Client: The target is a bacterial protein described as a predicted endonuclease distantly related to archaeal Holliday junction resolvase.

Target sequence: MSNFELQEKAVKAATRFIERKGYELLEAGWTSPEGTRIDLVANDEDTLVFIDVTATEYGEGGFEGGKVKRSDLEIAAASWLAGNSPDGEIQVRFDIIDMLVVSADRALLRHHINAFSCGVE

Starting minibinder: DSEAYSRKTLERLAESLKRMAIRELAEASPEEREAIIRRYEKIFEAFLELRKKNEEGHKEKKKRLIEEEIEF

Modelled complex:
Amino acid sequence: MSNFELQEKAVKAATRFIERKGYELLEAGWTSPEGTRIDLVANDEDTLVFIDVTATEYGEGGFEGGKVKRSDLEIAAASWLAGNSPDGEIQVRFDIIDMLVVSADRALLRHHINAFSCGVE
Amino acid sequence: DSEAYSRKTLERLAESLKRMAIRELAEASPEEREAIIRRYEKIFEAFLELRKKNEEGHKEKKKRLIEEEIEF
């Protein structure tokens, strides 16, 4: 499976996962006017969540923990907010969804909630 | 040293946004310049807000890990 096909399938699987958890999807595969990108933007109740999605096929390594630099995702999120100003005060969170594809139809998923919290790796 | 790290991160962001803005302005007509400048100002303001909210830390907003087997 090509890297593009793997990533596209991963974003779709991550979308199903967060929607099952009750998130409201706002963007999938969003690109800013400046060329920065966000895999998923969603609401988790009163929290706006920016999500980086990665996938690796089993046997090529383990979970990667995220494919983008923190600052790059923060810039992309700032760009989204500059063009999509929500009403009132909002809470914001950054998550990583990382998948290890173990067969044609199955993956192990790790959802790192609040992955960019201050002072902790 | 979290304050020193935060200053370096802000400096790197400001420099990155400045380069992006200069690149875009170089191709802009005079009529477009004000809108481009305002957009990058809004992006920088949004970033400062994101960093401020993240540093203030929401109580009980800790890292969590959820693991599942899913249909892929």
């Amino acid at each position: 499976m090509s890297n593009f096909e793997l990533q596209e399938k991963a974003v779709k699987a991550a979308t199903r996962f967060i929607e099952r958890k009750g998130y409201e999807l706002l963007e999938a595969g969003w690109t800013s006017p400046e060329g920065t990108r966000i895999d998923l933007v969603a609401n988790d109740e009163d929290t706006l969540v920016f999500i980086d999605v990665t996938a690796t096929e089993y046997g090529e390594g383990g979970f990667e923990g995220g494919k983008v630099k923190r600052s790059d995702l923060e810039i992309a999120a700032a760009s989204w907010l500059a063009g999509n100003s929500p009403d009132g005060e909002i809470q914001v969170r950054f998550d990583i969804i990382d998948m290890l594809v173990v067969s044609a139809d199955r993956a192990l998923l790790r959802h790192h909630i609040n992955a960019f919290s201050c002072g902790v790796e | 040293d979290s304050e020193a790290y935060s200053r370096k991160t802000l400096e790197r962001l400001a420099e990155s946004l400045k380069r992006m803005a200069i690149r875009e302005l170089a191709e802009a007509s005079p009529e477009e310049r004000e809108a481009i400048i305002r957009r990058y100002e809004k992006i920088f303001e949004a970033f400062l807000e994101l960093r401020k909210k993240n540093e203030e830390g929401h109580k009980e907003k800790k890292k969590r890990l959820i693991e599942e087997e899913i249909e892929f």

Consultant: All structures and binding effects discussed here are computed, not measured.

Client: Would E49I with F72Y likely compromise the binder's hold on the target?

Consultant: Unlikely; the predicted hold stays about the same, so the starting design remains the current lead. Binder position 49 makes no lasting target contact either way. At the binder's tip, Tyr72 sits much as phenylalanine does, against target Ala10, Met99 and Val101, and adds a hydrogen bond to the backbone of target Leu6. Either ring seems to fit.

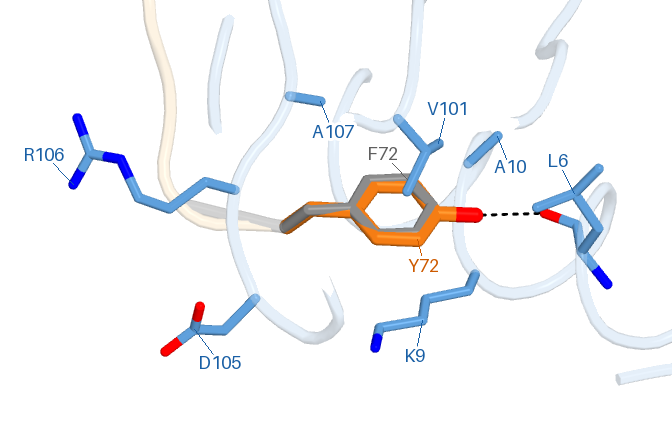
F72Y beside target Leu6, Ala10 and Val101, with the old side chain gray, the new one orange and target residues blue. These views use one predicted model apiece and draw its polar contacts as dashes; some don't hold up in repeat predictions, and the text doesn't count them.

Client: Hypothetically, would I43K make binding worse or better?

Consultant: Worse, by prediction. Ile43, on the binder's second helix, rests against target Ala78 and Ser79. Lysine forms a salt bridge with target Glu34 and a hydrogen bond to Ser79, but shifts its packing from Ala78 to Ala82. Those polar bonds apparently do not repay the loss of a snug nonpolar side chain.

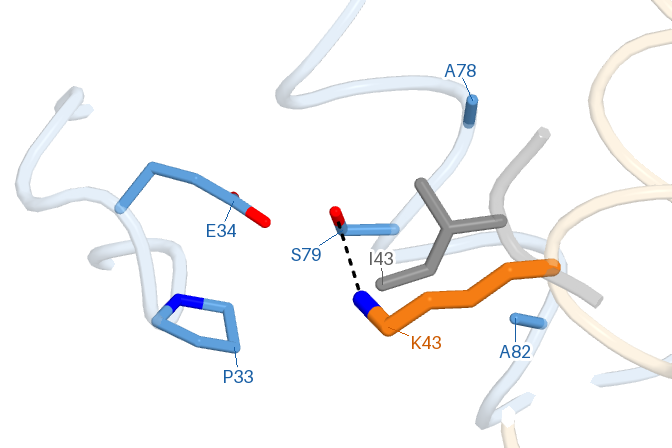
I43K with target Glu34, Ala78, Ser79 and Ala82.

Client: Give a verdict on F47N with F72A: tighter, looser or the same?

Consultant: Much looser in the prediction, with no reliable placement on the target. Binder Phe47 only grazes target Glu74 and Ala78, whereas Phe72 fills a pocket lined by target Ala10, Ala13, Met99 and Val101. Alanine would leave that pocket largely empty, though losing Phe47 may also matter.

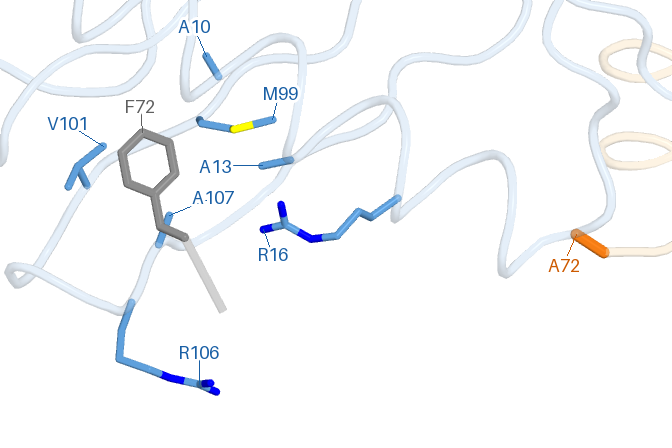
F72A laid onto the earlier design's pose, among target Ala10, Ala13, Met99 and Val101.

Client: Would I43N with I66G likely weaken the hold?

Consultant: Yes, a weaker hold is predicted, and the bound arrangement is uncertain. Asparagine puts a polar group where binder Ile43 meets target Ala78. Binder Ile66 pairs its backbone with target His111 and leans on Ile113; glycine removes that side chain and tends to loosen strands. Either substitution could be responsible.

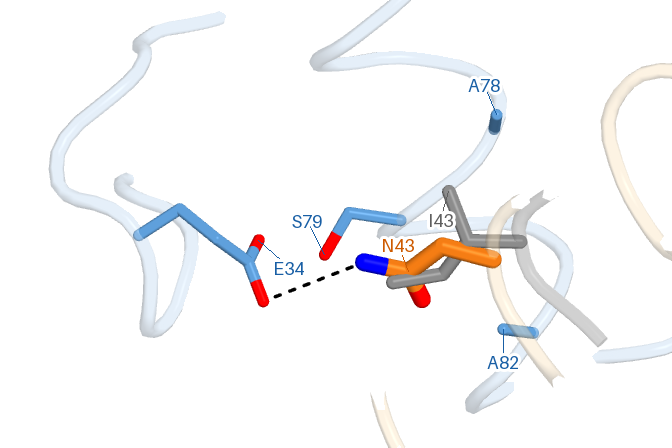
I43N with target Glu34, Ala78, Ser79 and Ala82.

Client: Would E69V make this a worse binder or a better one?

Consultant: Neither, as modelled. Binder Glu69 forms a salt bridge with target Arg106 and touches Leu108. Valine keeps only the Leu108 contact, so the bridge looks dispensable, or is perhaps offset by valine's preference for strands. The current lead stays.

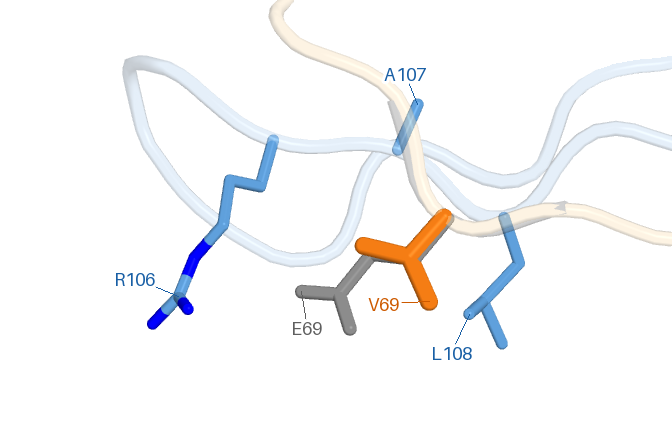
E69V beside target Arg106 and Leu108.

Client: What is the verdict on L13N: tighter, looser or the same?

Consultant: Much tighter, by prediction, and this becomes the current lead. Leu13, on the binder's first helix, lies against target Ile75. Asparagine keeps that contact and adds a hydrogen bond to target Glu74, plausibly because its amide suits an acidic neighbour better than a hydrocarbon does. Elsewhere, binder Lys53 settles against target Ile90 and Val92. Binder Arg51 also leaves the like-charged target Arg70, but that happens in the first and fifth rounds without benefit.

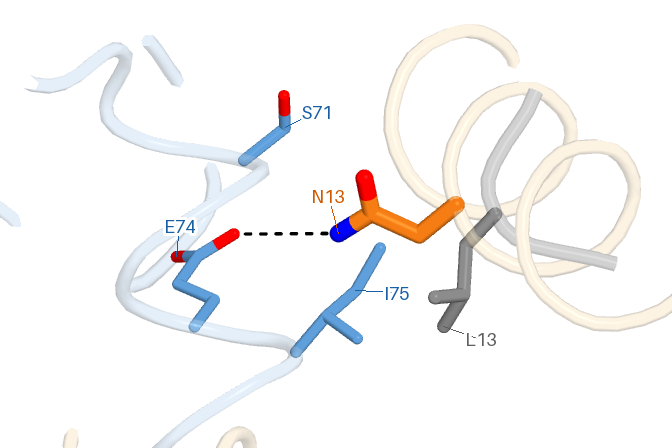
L13N with target Ser71, Glu74 and Ile75.

Client: Is E24M likely to compromise the hold?

Consultant: Yes, the predicted loss is large. Glu24, on the binder's first helix, scarcely reaches target Glu34, while methionine packs against it. Binder Ile43 trades target Glu34 for Ala82, and binder Ala46 loses Ala82. These small shifts do not explain so large a drop.

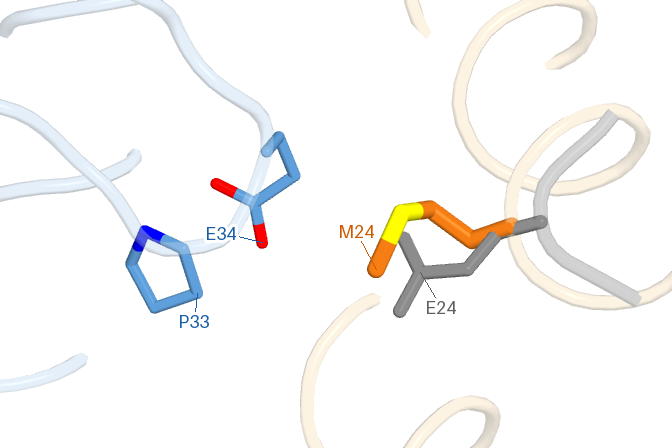
E24M near target Pro33 and Glu34.

Client: Hypothetically, is binding worse or better with R39K?

Consultant: Far worse, as computed. Arg39, on the binder's second helix, both lies against target Glu34 and forms a salt bridge with it. Lysine keeps the bridge but loses the packing, and binder Tyr5 comes away from target Glu121. Charge alone seems insufficient at this target loop; arginine's broad, flat end may matter too.

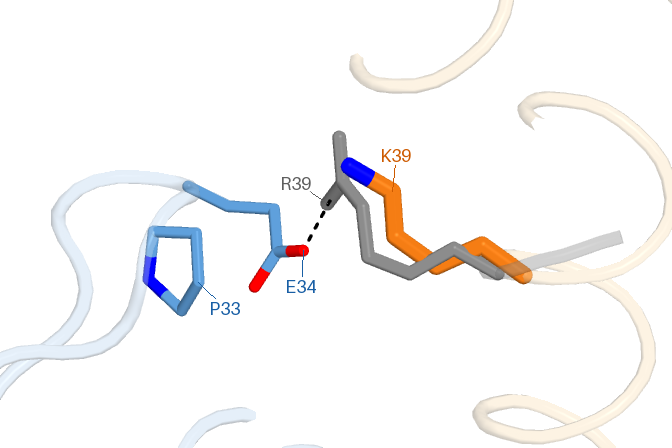
R39K near target Pro33 and Glu34.

Client: And R39M: tighter, looser or the same?

Consultant: Much looser, by prediction. Methionine cannot form the salt bridge and only brushes target Glu34. Binder Ile43 also loses touch with Glu34, and binder Tyr5 with target Glu121. Together with the lysine round, this suggests that the site needs both arginine's charge and its shape.

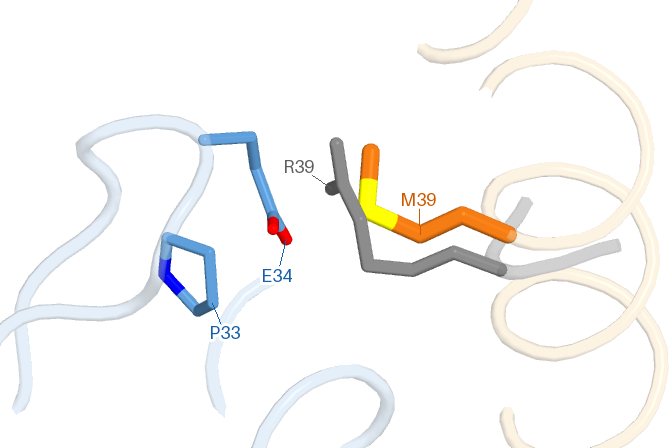
R39M near target Pro33 and Glu34.

Client: Would E67P likely compromise the binder's grip?

Consultant: Yes, the modelled grip weakens. Glu67, in the binder's strand, forms a salt bridge with target Arg110. Proline touches target Phe63 and Arg110 but loses the bridge, and the backbone hydrogen bonds from binder Arg64 and Ile66 to target Ile113 and His111 disappear. Its constrained ring probably distorts the strand pairing.

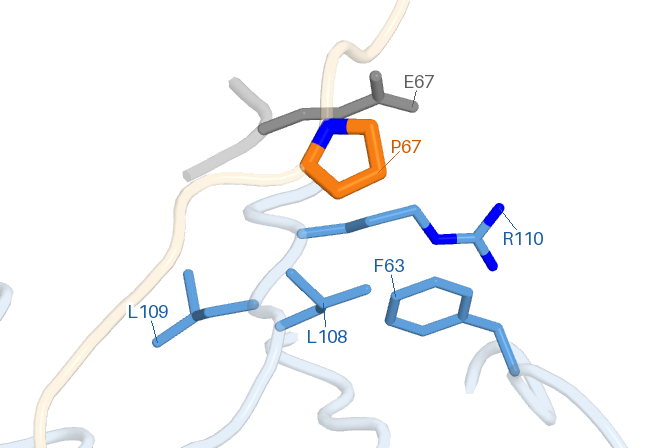
E67P beside target Phe63 and Arg110.

Client: Would S16I, E45A and G57Y together make binding worse or better?

Consultant: Better, in the prediction, and all three join L13N in the current lead. Gly57, on the binder's second helix, hardly meets target Gln91, whereas tyrosine spreads across target Thr47, Gln91, Arg93 and Asn114. Binder Ile16 packs against target Ile75, which serine only skims. Binder position 45 has no steady contact before or after. Covering more target surface is a plausible reason for the gain, but this round cannot credit any single substitution.

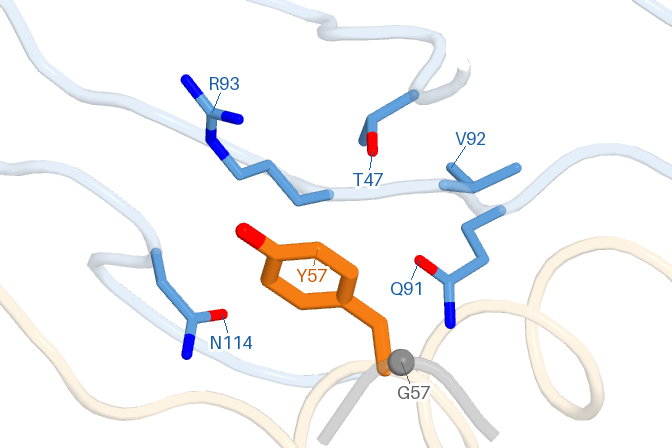
G57Y with target Thr47, Gln91, Arg93 and Asn114.

Client: Give a verdict on K62G with K63P: tighter, looser or the same?

Consultant: About the same, as predicted, so the current lead stands. Both lie in the loop before the binder's strand. Gly62 gains a backbone hydrogen bond to target Asn114, while Pro63 gives up lysine's bond to the backbone of target Ala115. The gain and loss may cancel.

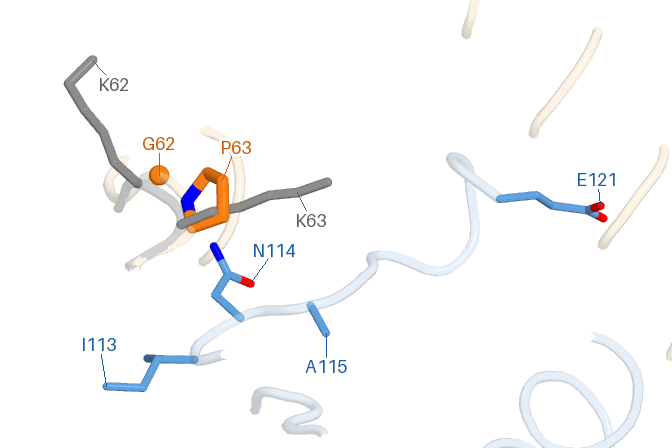
K62G and K63P near target Ile113, Asn114 and Ala115.

Client: Would K53L likely weaken the hold?

Consultant: Unlikely; the expected hold is about the same. Binder Lys53 already rests on target Ile90 and Val92, presumably through its hydrocarbon stem. Leucine keeps both, adding contact with target Gln91 and a backbone hydrogen bond to Val92. The extras bring no clear benefit, and lysine stays.

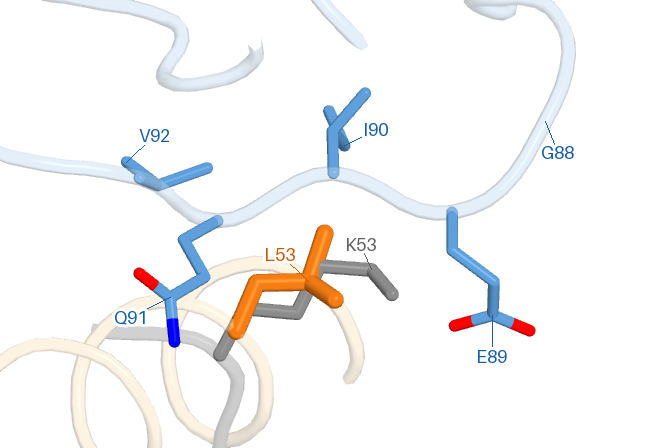
K53L beside target Ile90, Gln91 and Val92.

Client: Hypothetically, would I16M with K62R bind worse or better?

Consultant: Neither, by prediction, and they are not kept. Binder Met16 covers target Ile75 as isoleucine does, and binder Arg62 stays, like lysine, at the fringe of target Ile113 and Asn114. Each substitution preserves the local chemistry, which may be why little changes.

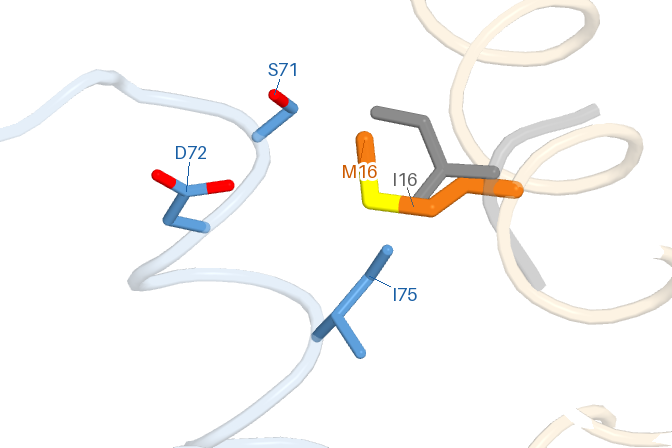
I16M with target Ser71, Asp72 and Ile75.

Client: Is T9Q tighter, looser or the same?

Consultant: About the same, as modelled. Thr9, on the binder's first helix, touches target Gly119; glutamine instead hydrogen-bonds to target Ser71 and Glu74. Meanwhile binder Glu56 comes near the like-charged target Glu89. That repulsion, or the cost of taking polar groups out of water, may offset the new bonds. Threonine stays.

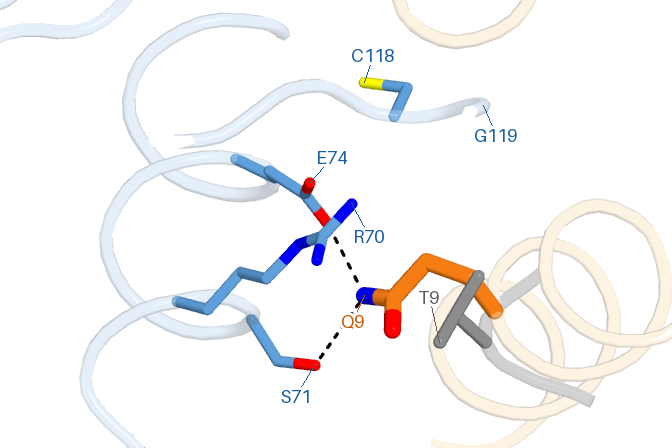
T9Q with target Ser71, Glu74 and Gly119.

Client: Would Y5F, E24D and K42E likely compromise the hold?

Consultant: Unlikely; the computed hold is about the same, and the current lead is unchanged. The ring at binder position 5 shifts from target Val120 and Glu121 to Gly119 and Val120. Binder Asp24 has no steady contact, and binder position 42 only grazes target Ala82 with either charge. Unlike methionine, aspartate keeps position 24 acidic, which might explain why it is tolerated here.

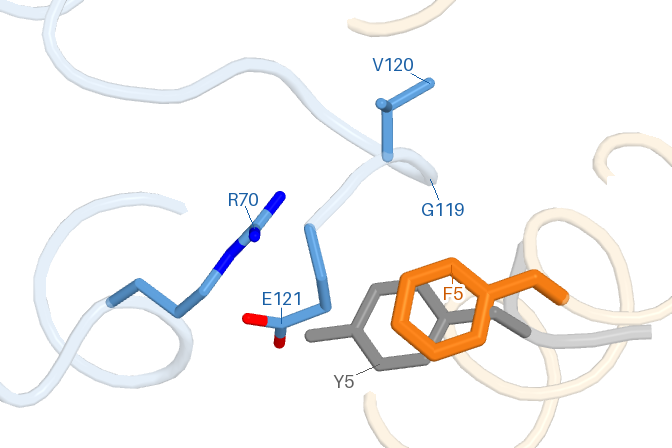
Y5F beside target Gly119, Val120 and Glu121.

Client: Would K61I with K63P make the binder worse or better?

Consultant: Better, by prediction, and both enter the current lead. In the binder's loop, Ile61 keeps the backbone hydrogen bond to target Asn114, while Pro63 loses the bond to target Ala115. Farther away, binder Phe47 packs against target Glu74, binder Arg51 forms a salt bridge with it, and binder Thr9 bonds to the backbone of target Cys118, although binder Asn13 loses a bond to target Ser71. A stiffer loop may seat the helices better. K63P brings no gain alongside K62G, which points to Ile61 or the combination, but neither substitution appears alone.

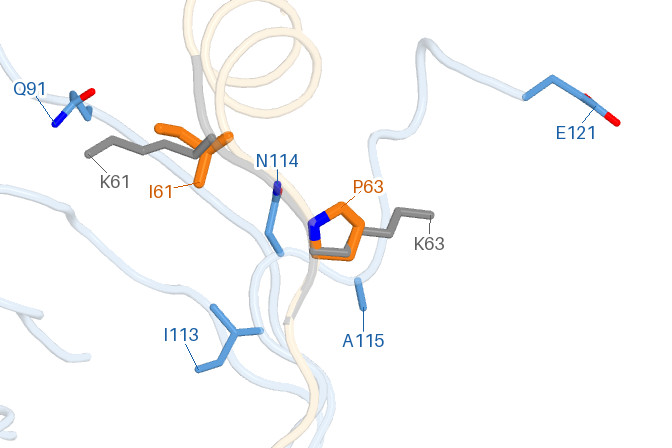
K61I and K63P near target Ile113, Asn114 and Ala115.

Client: Which design is best overall?

Consultant: The one carrying L13N, S16I, E45A, G57Y, K61I and K63P. It is predicted to bind far better than the starting design, with a confidently modelled interface.

Final sequence: DSEAYSRKTLERNAEILKRMAIRELAEASPEEREAIIRRYEKIFAAFLELRKKNEEYHKEIKPRLIEEEIEF

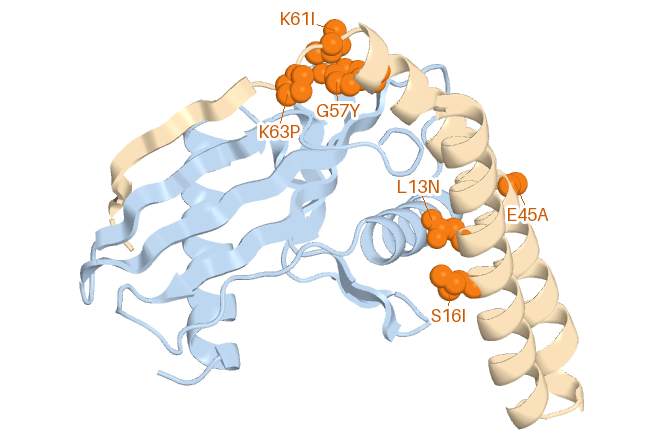
The whole final complex, with the target pale blue, the binder pale orange and side chains that differ from the start as orange spheres.

Client: What does this target want from a binder?

Consultant: The predictions favor helices lying over the target helix around Glu74, Ile75 and Ala78, plus a strand paired with target Ala107 through Ile113. On the binder's helices, they favor asparagine at 13 to bond with target Glu74, arginine at 39 for target Glu34, and nonpolar packing from Ile43 and Leu50. A hydrophobic residue at binder position 16 and tyrosine at 57 also look favorable, though their evidence is shared.

The binder's loop does best with Ile61 and Pro63 together. Its strand appears to need intact backbone pairing, followed by phenylalanine or tyrosine at 72 to fill the pocket by target Met99 and Val101. Binder positions 9, 53 and 69 tolerate the changes tried.

The predictions argue against lysine or methionine at binder position 39, methionine at 24, lysine at 43 and proline at 67. Less certainly, since they come in pairs, they disfavor asparagine at 43 or 47, glycine at 66 and alanine at 72. New polar bonds look most useful when the existing packing survives.